Tuning a nanobody against bacterial aspartate 1-decarboxylase

The most distinctive residue at this site on bacterial aspartate 1-decarboxylase is a phenylalanine, set in a loop between a leucine and a tyrosine. All structures and binding changes here were computed, not measured.

Target: MKRYLRAKLHNATVTGKELFYSGSIQLDPDLMDAVGFEPYEIVLVINLANAHRFETYINPGKRGSREVILQGGTARLGEVGDKLIIMSFVWAEALPDKPKVVFLGEGNRIEQ

Starting nanobody: QVQLQESGGGLVEAGGSLRLSCLGSGLTSRVFAMGWFRQAPGKEREFVASIDLKTGSTNYADSVKGRFTISRDNAKNTVYLQMSSLKPEDTAVYYCAGLLDDDNRVWGQGTQVTVSS

Predicted starting complex, target first:
Amino acid sequence: MKRYLRAKLHNATVTGKELFYSGSIQLDPDLMDAVGFEPYEIVLVINLANAHRFETYINPGKRGSREVILQGGTARLGEVGDKLIIMSFVWAEALPDKPKVVFLGEGNRIEQ
Amino acid sequence: QVQLQESGGGLVEAGGSLRLSCLGSGLTSRVFAMGWFRQAPGKEREFVASIDLKTGSTNYADSVKGRFTISRDNAKNTVYLQMSSLKPEDTAVYYCAGLLDDDNRVWGQGTQVTVSS
Repeated sequence: MKRYLRAKLHNATVTGKELFYSGSIQLDPDLMDAVGFEPYEIVLVINLANAHRFETYINPGKRGSREVILQGGTARLGEVGDKLIIMSFVWAEALPDKPKVVFLGEGNRIEQ
Repeated sequence: QVQLQESGGGLVEAGGSLRLSCLGSGLTSRVFAMGWFRQAPGKEREFVASIDLKTGSTNYADSVKGRFTISRDNAKNTVYLQMSSLKPEDTAVYYCAGLLDDDNRVWGQGTQVTVSS
């Protein structure tokens, strides 16, 4: 049994910070649907602006907002405008399907 | 020990302004953020505004955006909440909060704000 990359959301721009909340990353459900993320899924986040790497869980936000919000302790690990890579993993006995990779453009719009 | 003391609450007519102050004592590099919360009678305490003490970045509840401004005077160890265009719905006890590096919070005693129509 090995741990494999399952899904990757690339170039997500932080749109907000909420320091006085439980530690999480809040994502627009449209972005979650595009990459196959689920509520409360544990993800590894890499902040490209400062090279921080941290684990947190996904808290669904407002659909259609294109918001990416660092909440609680994770808000100390980035700033509005920072670019993130957000990854989830799966344990499997055999090689799973290719990971779903989604790239975001300006305003956290899904790119083709 | 970090201790917080609010002041500046009172009675004000709708459309008016107040400035709340939160004087901190024992503030250290362990305090990463300061903020304001409020609690109306029969309701849960709700977030109002915060300021990141390292970067100066601010955040506001939707219900107060454009009307309230949080600021800090580092020389006086004081955080302010400038409230304008006040509405009866803003009536609450306002609490200052500090966020420590171990995610513990420190609370002040609260100051009453009453907005009359």

Numbering runs sequentially along each chain, not by an antibody scheme. Every mutation was in the binder, and each step started from the best design so far, the parent.

1. D52W in CDR2 and D101Y in CDR3 replaced two aspartates whose contacts were unknown, since the starting design could not be placed reliably on the target. Once both were in the sequence, predicted affinity was lower. The variant's placement was also uncertain, so no contact explained the loss, and the start remained the parent.

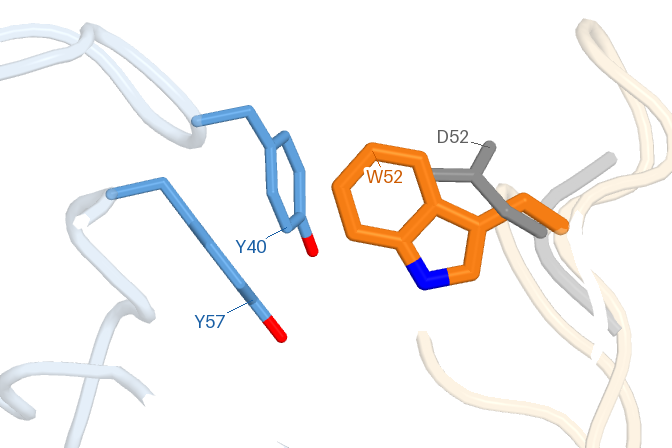
D52W near target Y40 and Y57, with the old binder overlaid on the new pose, the old side chain gray, the new one orange and target residues blue. In every panel, a dashed line is a polar contact in that particular model; some don't hold up in repeat predictions, and the text doesn't count them.

2. F32W in CDR1 and D52E in CDR2 enlarged two residues that had no dependable contacts to go by. Binding-wise, the variant was predicted to be improved, and it became the parent. W32 lay against target L19, G72, G73 and R76, while E52 formed a salt bridge with target K17, despite the like charge of target E79 nearby. The broader ring, the longer acid or both may have helped settle the complex.

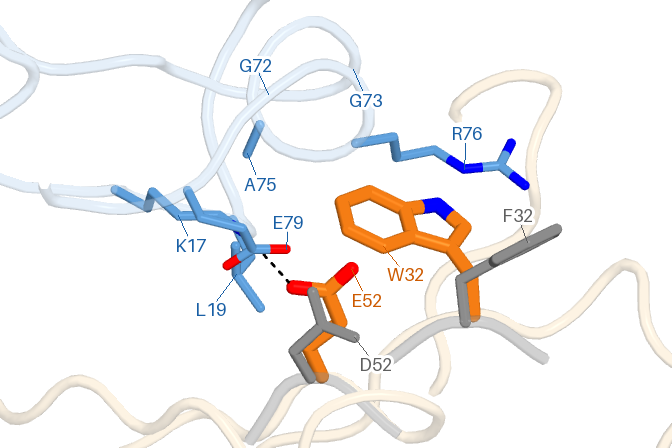
D52E and F32W with target K17, L19, G72, G73, A75, R76 and E79.

3. S50E changed a CDR2 serine resting against target F20, and D102E a CDR3 aspartate with no lasting contact. The computed verdict was a far better binder, and both were kept. E50 hydrogen-bonded to the backbone of target L19 and F20 and packed against both, whereas E102 only grazed target G73. A carboxylate suits exposed backbone amides, but this step could not separate the two mutations.

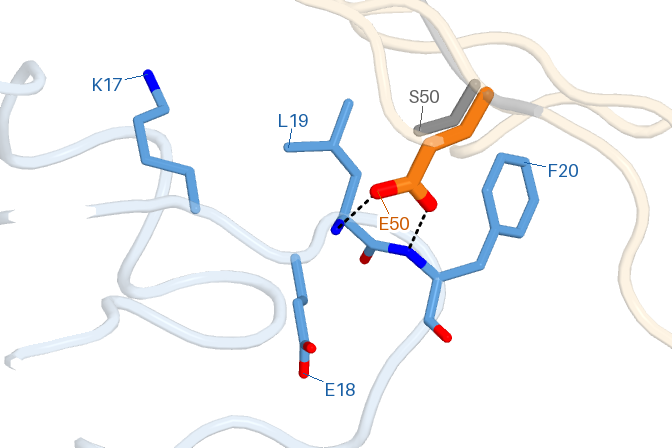
S50E with target K17, E18, L19 and F20.

4. L99I reshaped a CDR3 side chain that sat against target L19 and F20. Relative to the parent, it left the predicted association about the same and was not adopted. I99 kept both partners, binder W32 gained contact with target G73, and binder D101 gained a backbone hydrogen bond to target R76. Either isomer apparently covered this hydrophobic patch adequately.

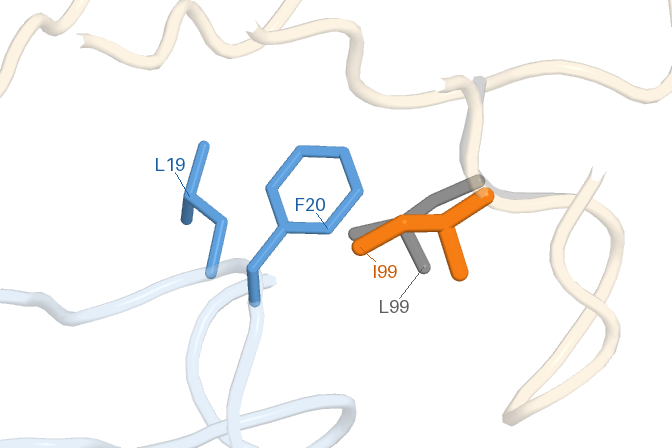
L99I with target L19 and F20.

5. N59F replaced a CDR2 asparagine hydrogen-bonded to the backbone of target K17, and D101E lengthened an acid that brushed target R76. Set against the parent, the variant was a weaker binder in the model and was dropped. F59 met target K17, E18 and I69, while E101 had no steady partner. Other packing appeared around target L19 and F20, though binder W32 lost L19. The added contacts may not have repaid the missing hydrogen bond.

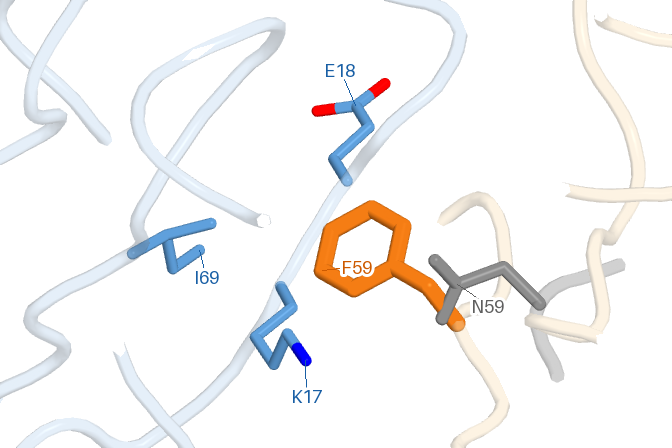
N59F with target K17, E18 and I69.

6. A97V enlarged a CDR3 alanine touching target F20, and D101S removed the charge at the fringe of target R76. With both in place, expected affinity was lower, so the parent stayed. The new residues had the same partners as the old, leaving the loss unexplained by contacts. Crowding of the ring or reduced attraction to the arginine could have contributed.

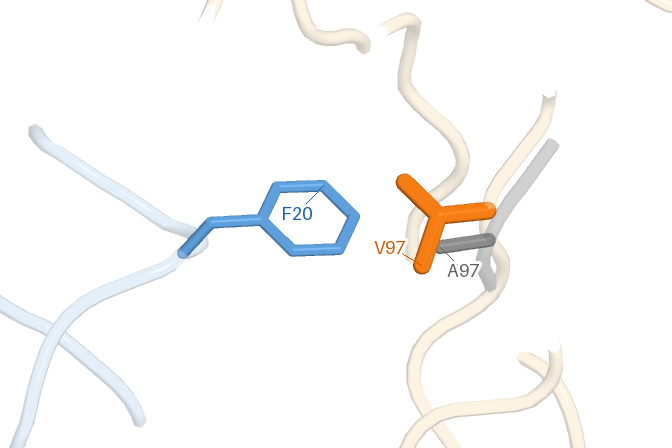
A97V beside target F20.

7. E50S removed the glutamate bonded to the backbone of target L19 and F20, while R105K changed a CDR3 arginine lying against target F20. Predicted binding was impaired, and neither was kept. S50 and K105 both touched that ring and binder W32 gained target G73, but position 50 lost its hydrogen bonds and L19 contact. That loss, the removal of arginine's flat guanidinium group, or the combination might have been responsible.

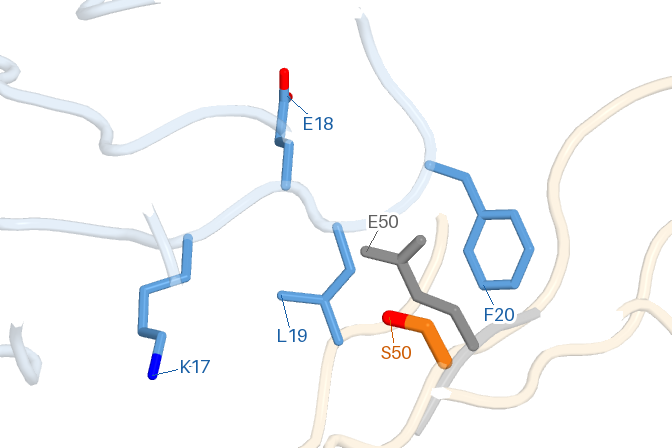
E50S with target K17, E18, L19 and F20.

8. S57Y put an aromatic ring at a CDR2 position with no persistent target contact. The model marked it as probably a better binder, and it joined the parent. Binder Y57 hydrogen-bonded to the backbone of target K17 and packed against target K17 and V80. Tyrosine likely spanned a gap that serine could not, supplying both a nonpolar face and a polar tip.

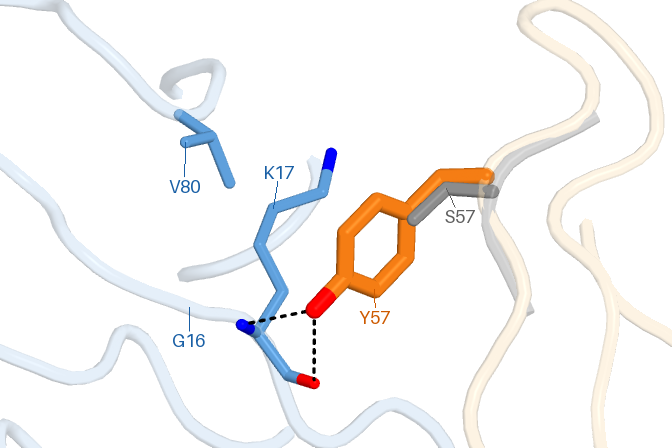
S57Y with target G16, K17 and V80.

9. Y57D replaced the tyrosine on target K17 and V80, and D101Y the aspartate skimming target R76. Relative to the parent, the pair greatly weakened the modelled association and was discarded. D57 lost the tyrosine's contacts and sat near target E79, while Y101 stayed peripheral. Lost packing and charge repulsion plausibly outweighed new contacts from binder W32 to target G72 and binder N59 to the target K17 backbone.

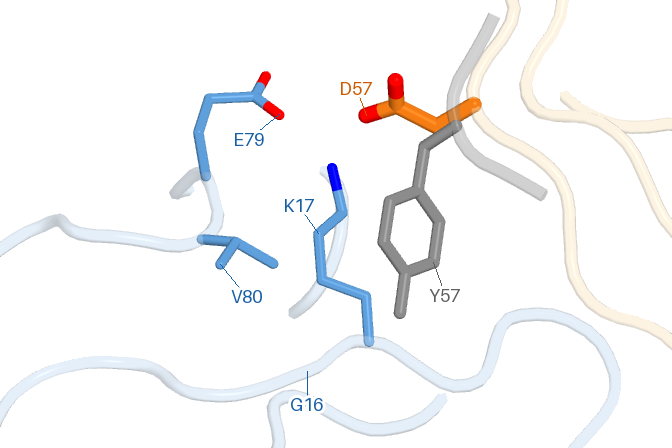
Y57D with target G16, K17, E79 and V80.

10. T55I altered a CDR2 threonine just reaching target E79, and A97L the alanine against target F20. Set against the parent, this variant was predicted to be a much weaker binder and was not retained. I55 remained marginal and L97 still met target F20, but binder R105 lost contact with that ring. The bulkier leucine may have displaced it, although T55I was not tested separately.

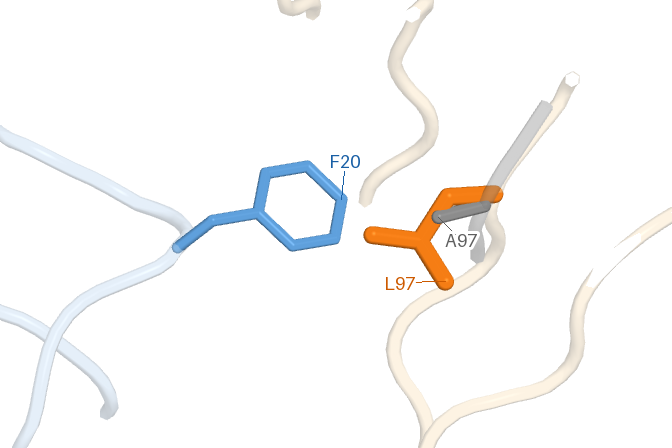
A97L beside target F20.

11. A33T added a branch and a hydroxyl to a CDR1 alanine resting on target L19. Once it was in the sequence, computed affinity fell, so alanine stayed. T33 reached both target L19 and F20, but binder L99 lost its contact with L19. The larger residue seemed to gain ground at its neighbour's expense.

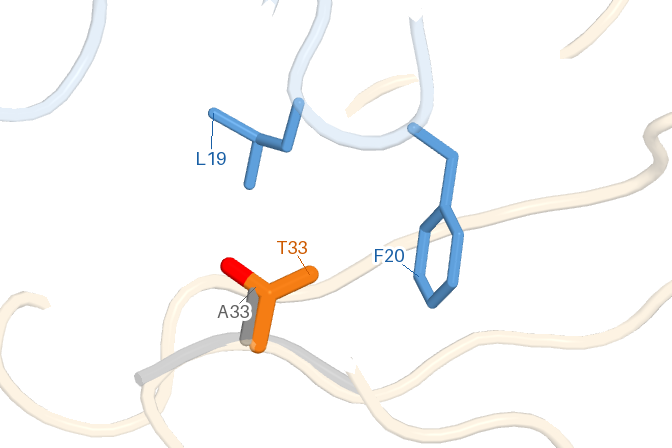
A33T with target L19 and F20.

12. E50S and E52D shortened the glutamates that held, respectively, the target L19 and F20 backbone and the target K17 side chain. Binding-wise, the variant was impaired in the model, and the parent stood. S50 retained only target F20. D52 kept the salt bridge and was no longer close to target E79, and binder N59 gained a hydrogen bond to the target K17 backbone. The lost bonds at 50 or poorer salt-bridge geometry at 52 could have mattered.

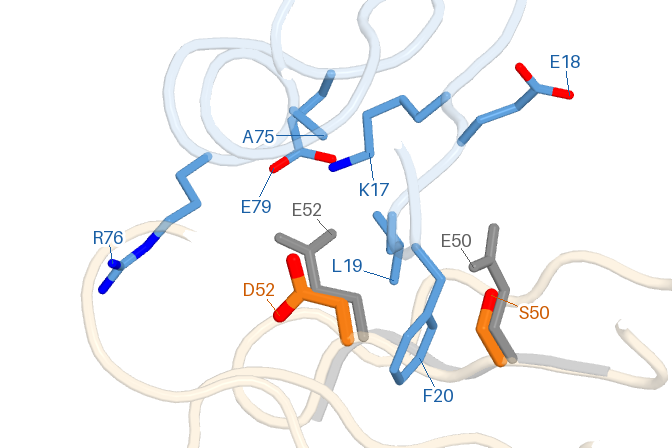
E50S and E52D with target K17, E18, L19, F20, A75, R76 and E79.

13. A33V put a purely nonpolar branched residue in place of the alanine on target L19. The prediction was probably a worse binder, and it was set aside. V33 touched target L19 and F20, and binder E52 picked up target L19, but binder L99 again lost it. Since valine behaved like threonine, bulk or branching was a likelier problem than polarity.

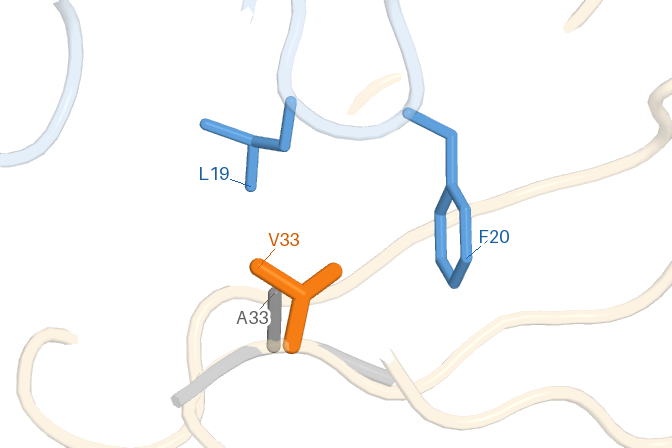
A33V with target L19 and F20.

14. Y57I changed the tyrosine on target K17 and V80, and R105M the arginine alongside target F20. Relative to the parent, they weakened the predicted association and were not carried forward. M105 still met the ring, while I57 kept only the packing against K17. Binder W32, E52 and N59 gained contacts, but perhaps not enough to replace the tyrosine's reach or the arginine's flat head.

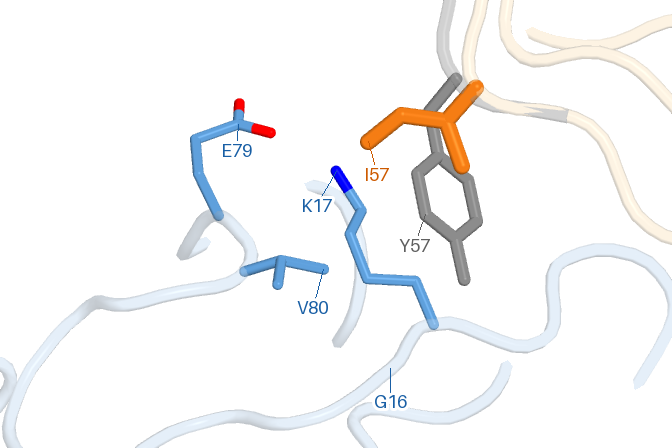
Y57I with target G16, K17, E79 and V80.

15. Y57R swapped the same tyrosine for a cation, and D101N neutralized the aspartate at the edge of target R76. Compared with the parent, the variant was expected to be a far weaker binder and was dropped. R57 touched target V80 but not K17, N101 remained peripheral, and binder E52 gained target L19. Arginine was probably a poor partner for the target lysine, though losing the charge at 101 may also have counted.

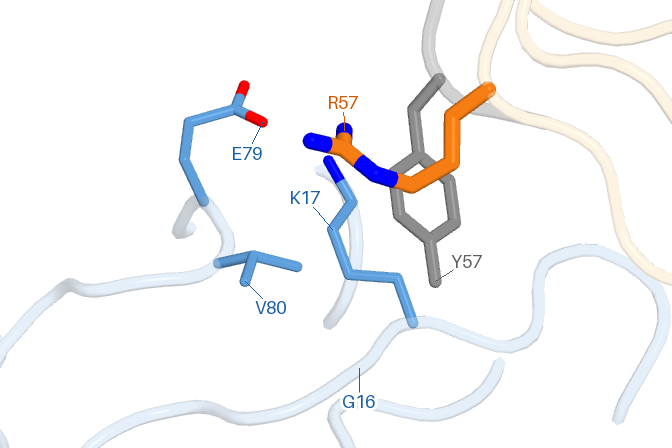
Y57R with target G16, K17, E79 and V80.

16. E50S, alone this time, removed the glutamate that packed against target L19 and F20 and bonded to their backbone. With it in the sequence, predicted affinity was essentially unchanged, and the parent was kept. S50 touched only target F20, so those hydrogen bonds appeared dispensable, at least with binder Y57 present. Burying a carboxylate may have cost about what its bonds returned. This pointed to E52D, alone or in combination, for the loss in step 12, and cautioned against crediting step 3 to S50E alone.

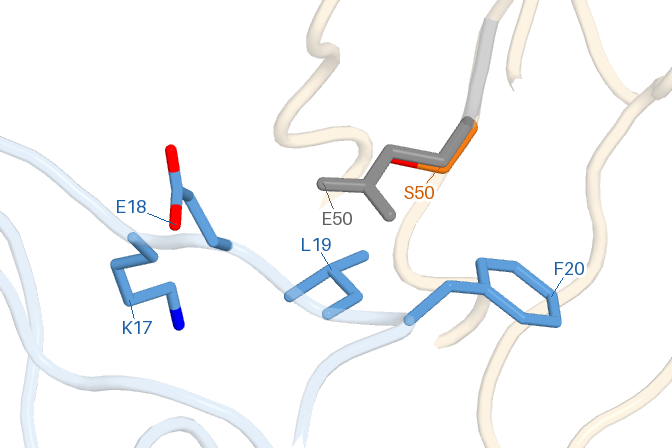
E50S beside target K17, E18, L19 and F20.

The best design came from step 8 and carried F32W, S50E, D52E, S57Y and D102E. It was predicted to bind far better than the start, with a confidently modelled interface.

Final nanobody: QVQLQESGGGLVEAGGSLRLSCLGSGLTSRVWAMGWFRQAPGKEREFVAEIELKTGYTNYADSVKGRFTISRDNAKNTVYLQMSSLKPEDTAVYYCAGLLDEDNRVWGQGTQVTVSS

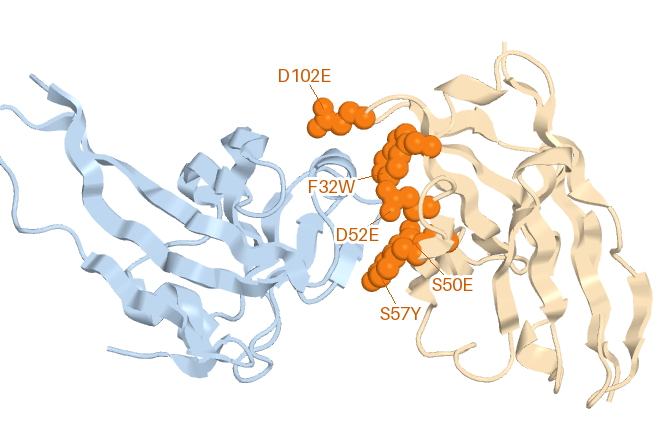
The whole final complex, with the target pale blue, the binder pale orange and side chains that differ from the start as orange spheres.

The predictions favored a close fit around target L19 and F20. Binder W32 and A33 covered the leucine, with W32 also reaching target R76, while framework F37, A97 and R105 surrounded the phenylalanine. Leucine or isoleucine at binder 99 spanned both. Alanine was preferred at 33, and apparently at 97, where larger residues were tried only alongside other mutations. Position 50 accepted glutamate or serine in the final background.

Around target K17, the predictions favored a glutamate at binder 52 for the salt bridge and a tyrosine at binder 57 to bond to the backbone and reach target V80. They argued against extra bulk at 33 and 97 and, on the evidence of paired mutations, against charged or aliphatic replacements at 57. Every variant that changed binder N59, D101 or R105 also fared worse, though none isolated those positions. Gaining contacts did not by itself improve predicted binding, particularly when a neighbour lost its hold on the target loop.